Side-chain swaps in a minibinder against a CarD-like protein

The target is a bacterial CarD-like/TRCF RNAP-interacting domain-containing protein.

Target sequence: MILTVGTKVNYPCQGPCVIGPVVKKVVEGKPTRFYHLVVLDGGGGELFVPVDKAEALGIRRLLKRSEIPKLLDQLKKAARTAGAATAKNWKQRTVDNLRLFTSGSASDLAKVVESLTDLSETKALSPSEKWTLERARKLLVCEISEVMGKTKSAVAEQLDNALKAREKRNEEAGTRSGSDSQPNQGVMRRA

Starting minibinder sequence: QKFFELMREFLEIIDEALKEGKFDKKALKEAYEEFEIAFYESDPKNTILAIIGKLMVVIIDDDRSYEEKKAIYKEMREIVEDELEKAKKKQ

Co-folded model of the target and the binder:
Amino acid sequence: MILTVGTKVNYPCQGPCVIGPVVKKVVEGKPTRFYHLVVLDGGGGELFVPVDKAEALGIRRLLKRSEIPKLLDQLKKAARTAGAATAKNWKQRTVDNLRLFTSGSASDLAKVVESLTDLSETKALSPSEKWTLERARKLLVCEISEVMGKTKSAVAEQLDNALKAREKRNEEAGTRSGSDSQPNQGVMRRA
Amino acid sequence: QKFFELMREFLEIIDEALKEGKFDKKALKEAYEEFEIAFYESDPKNTILAIIGKLMVVIIDDDRSYEEKKAIYKEMREIVEDELEKAKKKQ
Repeated sequence: MILTVGTKVNYPCQGPCVIGPVVKKVVEGKPTRFYHLVVLDGGGGELFVPVDKAEALGIRRLLKRSEIPKLLDQLKKAARTAGAATAKNWKQRTVDNLRLFTSGSASDLAKVVESLTDLSETKALSPSEKWTLERARKLLVCEISEVMGKTKSAVAEQLDNALKAREKRNEEAGTRSGSDSQPNQGVMRRA
Repeated sequence: QKFFELMREFLEIIDEALKEGKFDKKALKEAYEEFEIAFYESDPKNTILAIIGKLMVVIIDDDRSYEEKKAIYKEMREIVEDELEKAKKKQ
């Protein structure tokens, strides 16, 4: 993958960035080429990423505008297994989510948001899980905002609405499947 | 091999920052740059360690209280230690 100066990309965990000039650094006697990246979060953060590893690290061009509605629609869909059992091993769950979080796929990032949002409905998230969810949401908001030219608050509202719709569909699916969770606090809902 | 040594050195820098109650963001980012380059030269099976190392840098920069960052780091460190132990046994 060849990225030119001025190209907007998504850098996993960091969000949208702009490619700057390639710089050379000597690492252990070897000249190594780096992309200079400037993070588009208003803080002006700078990153250096080895050119040869950019693709392996999940760097990609931003989504096309036409892809944003599909991403938002993905977030609205019910989970295939509503009220999914949480893995006993939070470490493995965290590792699995971190692999998705850094894959470079916006759809995978959305899956992290879906999974941790669903989990939060039945269990308290660990500090790492809470951070991962909040960061994944922020990164989706930042990319969609950048692509669509909408404010971050408007995009965050779109995400919140999608996740609320998802939660309702998950409850409806659980109600039809025999409602093993009966919080009695009005959870027996009509479809 | 060198990747694992750099990862442990990176963790030691974070451990010292926790004892002092303050993160030196520049030093941490510089240490991470060396670690990331070593990842290039490592076996792809070490990918999760590189991911966690990257996340630790992101977490340090995050707008959160020191106590929240400490709690997140402690959990991430447990995962790193498990992965390092697995890698050690395969050698």

All structures and binding effects here are computed predictions, and none has been measured.

The first mutant, T47V in binder helix 3, is predicted to be neutral. The threonine has no consistent contact with the target, while the similarly sized but nonpolar valine rests against target V95 and L98. The binder also shifts, and its I48 and I51 leave target R99 and T102, so gains and losses may cancel. The starting design remains the parent sequence, the best so far, from which each mutant is made and against which it is judged.

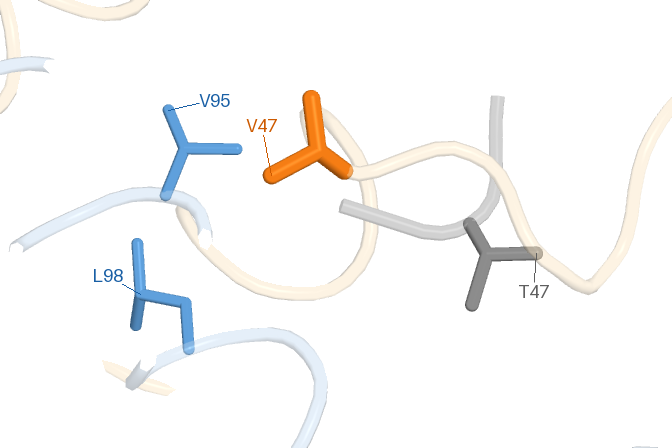
T47V beside target V95 and L98, with the old side chain in gray, the new one in orange and target residues in blue. Throughout, dashed lines are the polar contacts of just the one model drawn; the text counts only contacts that most of the models share.

E41D, in the loop after binder helix 2, leaves predicted binding about the same. Glutamate and aspartate both lie near target E28, so shortening the side chain presumably does little to relieve the meeting of negative charges. The swap is not kept.

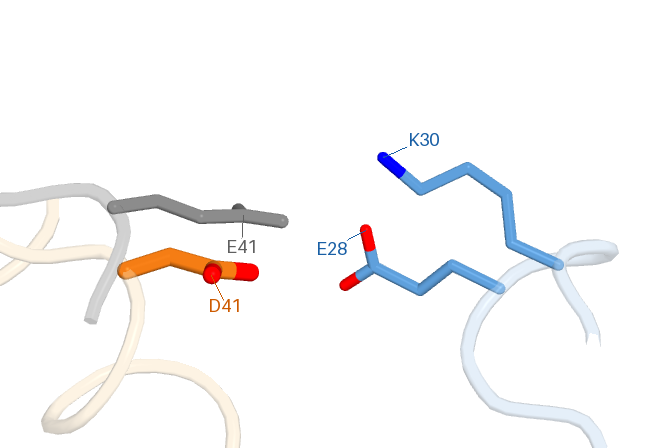
E41D with target E28 and K30.

E75A, in binder helix 4, is predicted to destabilize the complex severely. The glutamate lies against target W90, P127 and S128 and hydrogen bonds to S126 and S128, including the S128 backbone. A methyl group cannot make these bonds, which suggests that a polar anchor is lost. The mutant cannot be placed reliably on the target, however, so its contacts are unknown.

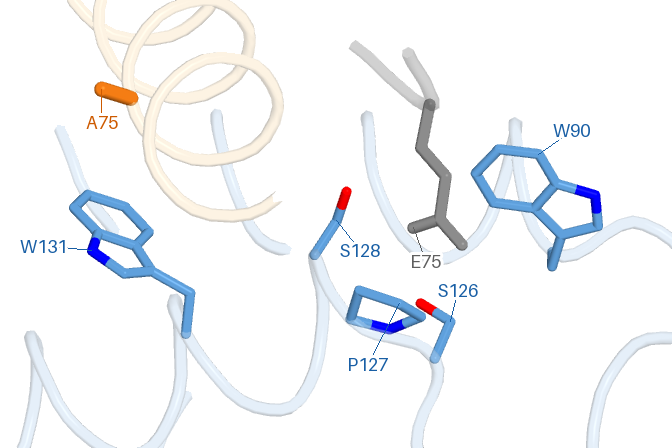
E75A overlaid on the parent's pose, with target W90, S126, P127, S128 and W131.

With I51M in binder helix 3, the modelled interface is essentially as good as before. The isoleucine touches target T102, whereas methionine finds no lasting partner, and binder I72 gains a contact with target S128. The contact made by I51 seems dispensable, and the parent sequence stays the same.

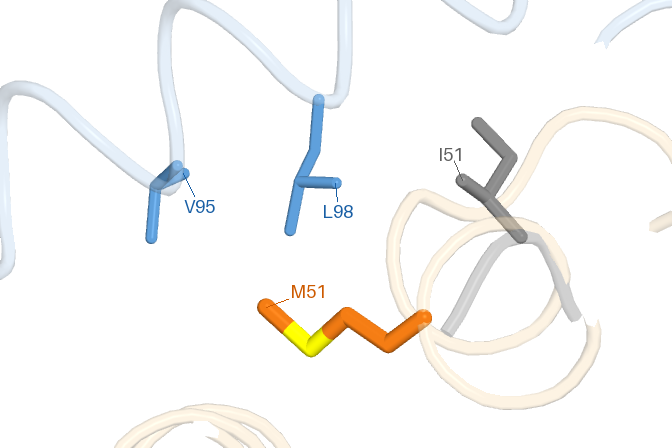
I51M with target V95 and L98.

R64T, in the loop between binder helices 3 and 4, gives a better predicted binder. Arginine lies against target W131 and forms a salt bridge with target E134. Threonine gives up the bridge but keeps the tryptophan contact and adds a hydrogen bond to it. The binder also repositions: its E33 meets target F34 and F48, and its E36 takes over from its Y40 at target P50. The benefit could come from the local bond, the new pose or both. R64T joins the parent sequence.

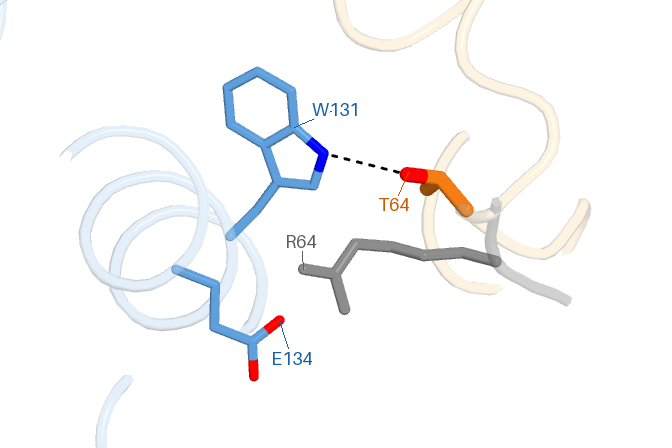
R64T with target W131 and E134.

The modelled interface deteriorates with K29D, in binder helix 2. The lysine only grazes target E46, and the aspartate makes no regular contact. Reversing the charge near an acidic residue may push this helix away, which would fit the altered pose and the departure of binder E33 from target F34 and F48. Lysine stays.

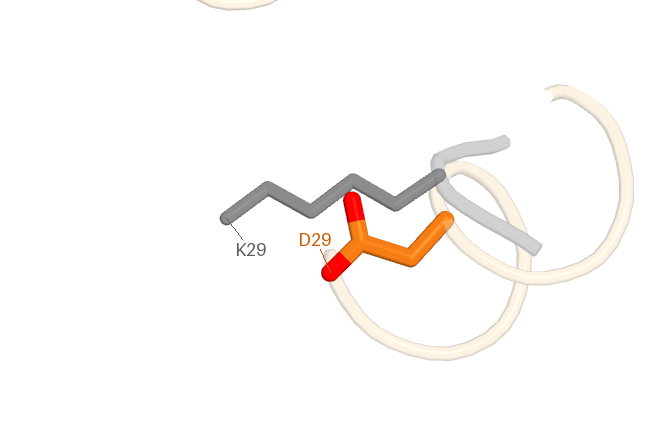
K29D, with no target residue near enough to be drawn.

I79Y, in binder helix 4, is predicted to be strongly deleterious. Isoleucine contacts target T94, while tyrosine also reaches target W90 and K91 and hydrogen bonds to T94, so the local contacts do not explain the result. Elsewhere, binder E33 loses target K25, F34 and F48. Perhaps the large ring fits only at the expense of the helix 2 contacts.

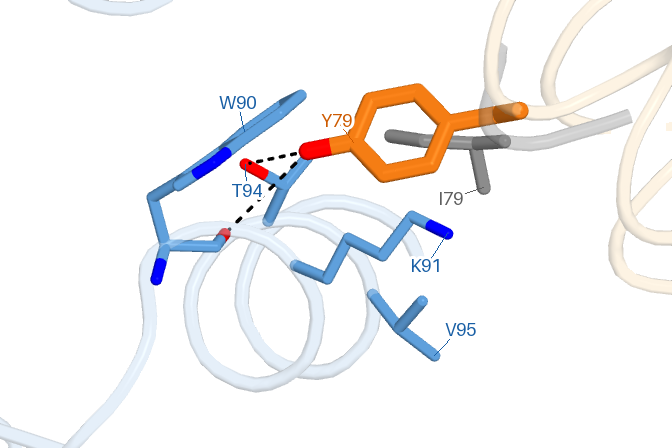
I79Y among target W90, K91, T94 and V95.

V57A, in binder helix 3, is predicted to stabilize the complex. Valine sits against target C13, Q14 and W131, and alanine retains C13 and W131. Meanwhile binder K54 gains a hydrogen bond to the target S128 backbone, binder D61 a salt bridge with target R135, and binder E34 a contact with target V27. A smaller side chain plausibly lets the surfaces settle closer, and alanine also suits a helix better than valine does. The parent sequence now carries V57A/R64T.

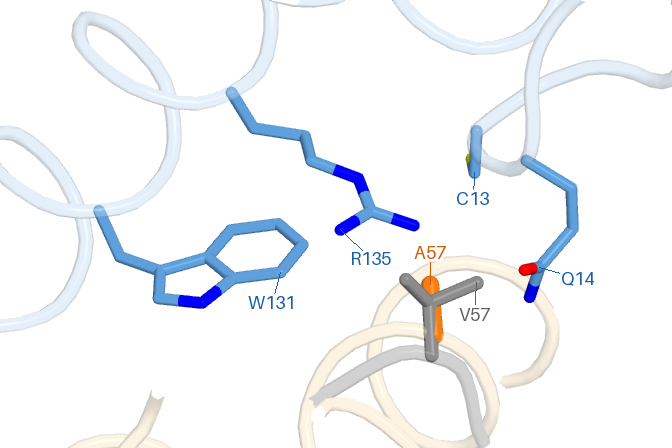
V57A with target C13, Q14, W131 and R135.

A50L, also in helix 3, makes a poorer predicted binder. Alanine fits against target L98 and T102, and leucine extends to R99 as well. However, binder K29 loses its hold on target E46 and L47, and binder E33 loses its salt bridge with target K25. The added bulk may act as a wedge, and the swap is dropped.

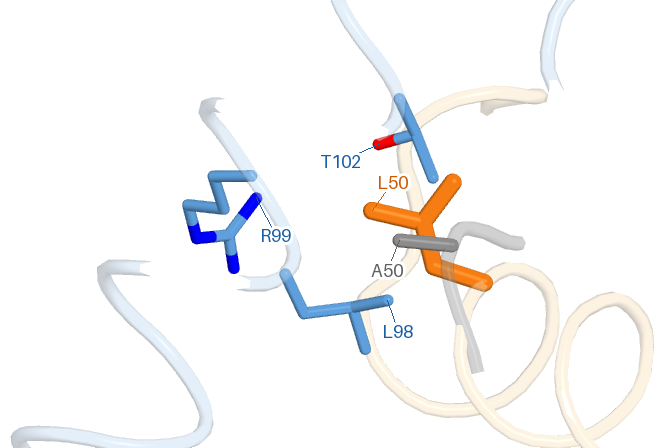
A50L with target L98, R99 and T102.

With E33N in binder helix 2, the modelled interface deteriorates sharply. Glutamate pairs its charge with target K25 while lying against the rings of target F34 and F48. Asparagine, shorter and uncharged, merely brushes F48, and nearby binder K29 and E34 lose contacts too. Both reach and charge probably matter here, although this swap cannot separate them.

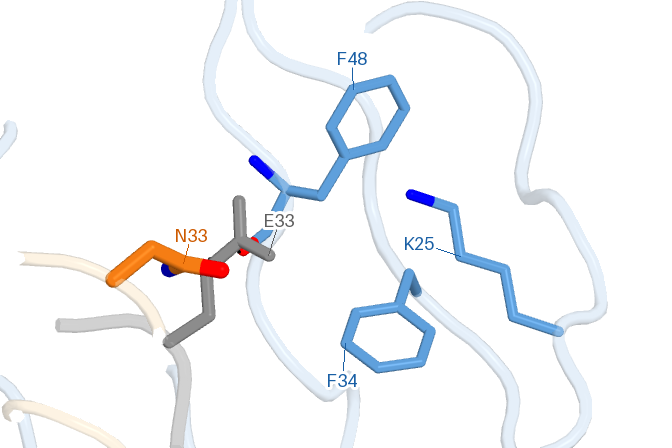
E33N with target K25, F34 and F48.

E34D, at the next binder position, is predicted to be deleterious. Glutamate touches target V27 despite the nearby negative charge of target E28, whereas aspartate has no persistent contact. Since the charge is unchanged, the likely cost is the shorter reach or aspartate's lower tendency to form a helix.

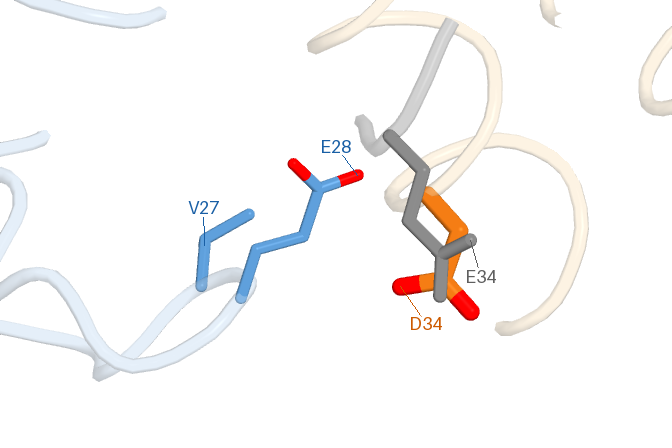
E34D with target V27 and E28.

The helix 3 mutant T47Y is a much poorer predicted binder. In the current parent sequence, the threonine contacts target V95 and hydrogen bonds to target R99. Tyrosine touches both but loses that bond, and binder K29 and E33 lose their polar links to the target. Valine is neutral in the starting design, where the bond is absent, so either bulk or the missing bond could be responsible.

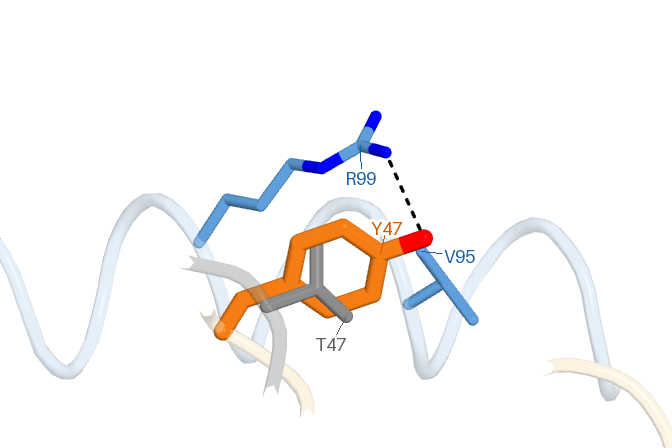
T47Y with target V95 and R99.

K29R/E33V/G53V, spanning binder helices 2 and 3, is predicted to destabilize the complex. Binder R29 keeps the contact with target L47 but lacks lysine's hydrogen bond to the target E46 backbone. Binder V33 cannot pair with target K25 and only skims target L47, F48 and P50. At binder position 53, glycine's faint contact with target C13 disappears. The pose shifts too. The lost polar bonds are a plausible cause, but no single swap can be blamed, and none is kept.

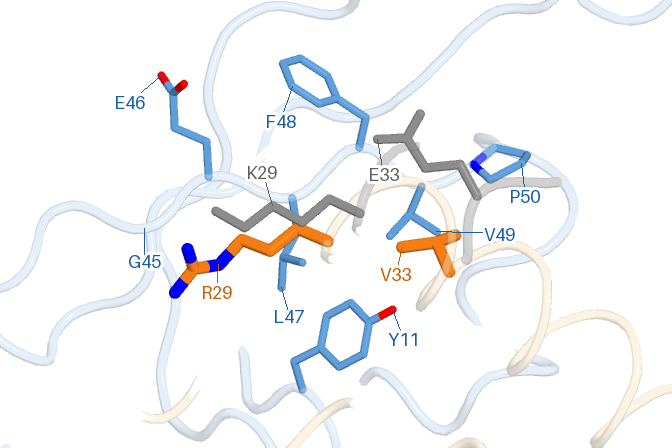
E33V and K29R with target Y11 and the stretch from G45 to P50.

The modelled interface improves with E36I/E41L/E81K. In binder helix 2, E36 hydrogen bonds to target Y11 and lies against target V49, P50 and L57. Isoleucine drops the bond and settles against target P50, K53 and L57. In the binder's loop, L41 loses the glutamate's contact with target A56, while position 81 in helix 4 has no regular partner before or after. A nonpolar side chain on a largely nonpolar patch is an appealing explanation, but E36I is not tested alone. All three swaps enter the parent sequence.

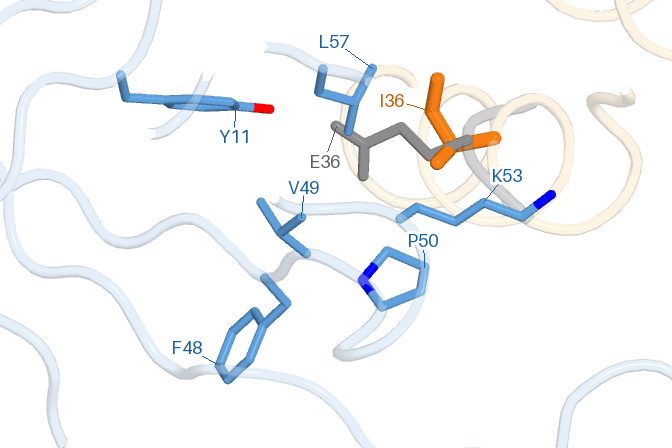
E36I with target Y11, F48, V49, P50, K53 and L57.

L6V/I60V/E75G, in binder helices 1, 3 and 4, is predicted to be highly deleterious. Binder L6 loses a marginal contact with target E28, and binder position 60 goes from grazing target Q14 and L47 to grazing only Q14. Binder G75 forfeits the hydrogen bonds to target S126 and S128 and scarcely reaches W90. Glycine also tends to loosen helices. Given the result for E75A, E75G is the likeliest cause, though the other swaps may contribute.

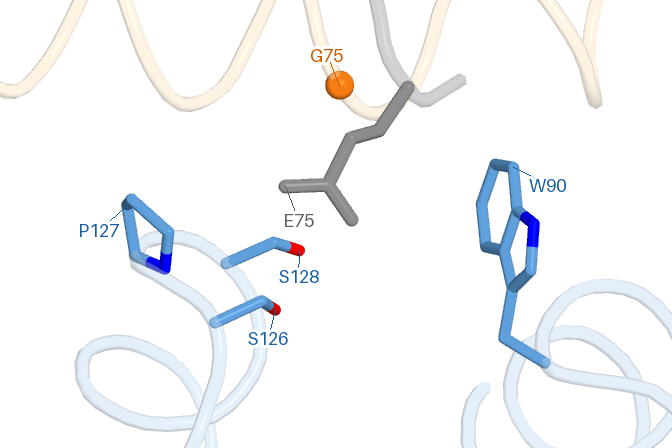
E75G with target W90, S126, P127 and S128.

F10A/A50L/I79V, in the same three helices, yields a far poorer predicted binder. Binder position 10 has no steady partner on the target either way, though removing its ring might weaken the binder's own core. Binder L50 touches target L98 and T102 as alanine does, and binder V79 keeps target W90 and T94 but loses K91. Binder K29 and E33 again lose contacts. A50L is unfavorable alone in an earlier parent sequence, but each swap's share here is unknown.

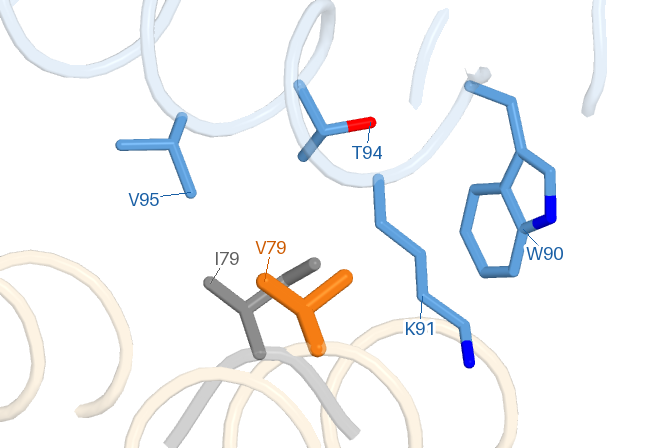
I79V with target W90, K91, T94 and V95.

Y32R, in binder helix 2, is predicted to destabilize the complex greatly. Tyrosine makes only glancing contact with target Y11 and L57, and arginine with target L47, which hardly explains so large an effect. The flanking binder residues K29 and E33 lose their bonds to target E46 and K25, so the ring may help hold this helix in position.

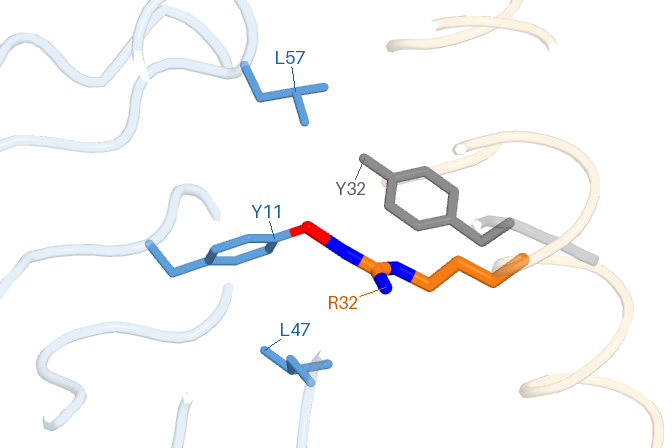
Y32R with target Y11, L47 and L57.

With A57V in binder helix 3, the modelled interface deteriorates markedly. Valine keeps alanine's contacts with target C13 and W131 and adds R135, but binder K29 comes away from target E46 and L47, and binder E33 from target F34. This reversal agrees with V57A and supports the inference that a small side chain here lets the rest of the interface seat properly.

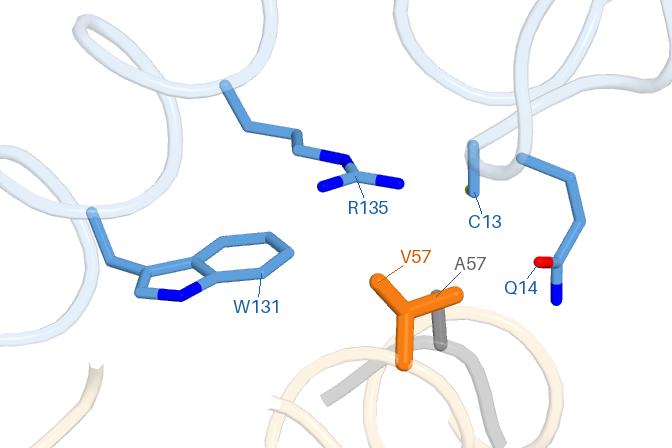
A57V with target C13, Q14, W131 and R135.

The best design overall carries E36I/E41L/V57A/R64T/E81K. It is a far better predicted binder than the starting design, and its interface is modelled with confidence.

Final sequence: QKFFELMREFLEIIDEALKEGKFDKKALKEAYEEFIIAFYLSDPKNTILAIIGKLMAVIIDDDTSYEEKKAIYKEMREIVKDELEKAKKKQ

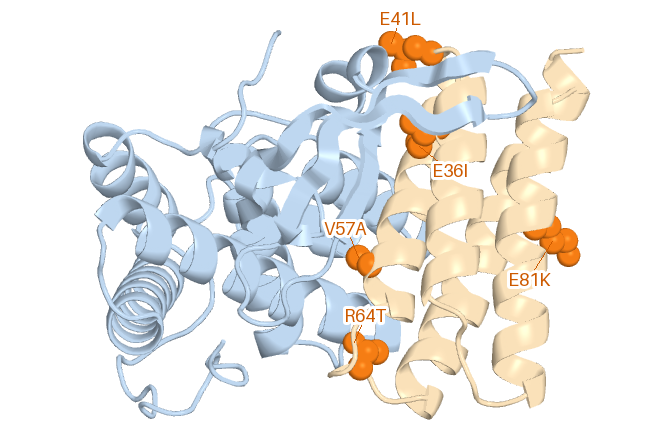
The final complex, with the target in pale blue, the binder in pale orange and side chains that differ from the start as orange spheres.

The predictions favor a binder that holds two regions of this target at once. On the target's helical surface, they favor glutamate at binder position 75 to hydrogen bond with target S126 and S128, and threonine at 64 against target W131. Binder positions 50 and 57 do better with alanine, facing target L98 and T102 and target C13 and W131 respectively. A compact threonine at binder position 47 and isoleucine at 79 are both preferred to tyrosine.

Along the target's strands, the predictions favor lysine at binder position 29, reaching the target E46 backbone, and glutamate at 33, pairing with target K25 beside F34. They also favor keeping binder Y32 and E34. Isoleucine at binder position 36 appears to suit target P50 and L57, although its support comes from a combined mutant.

The swaps to avoid are those that strip the polar anchors, shorten the glutamates at binder positions 33 and 34, or add bulk at 47, 50, 57 or 79. In these models, a larger side chain often gains a local contact while binder helix 2 loses part of its grip, so each swap has to be judged across the whole interface.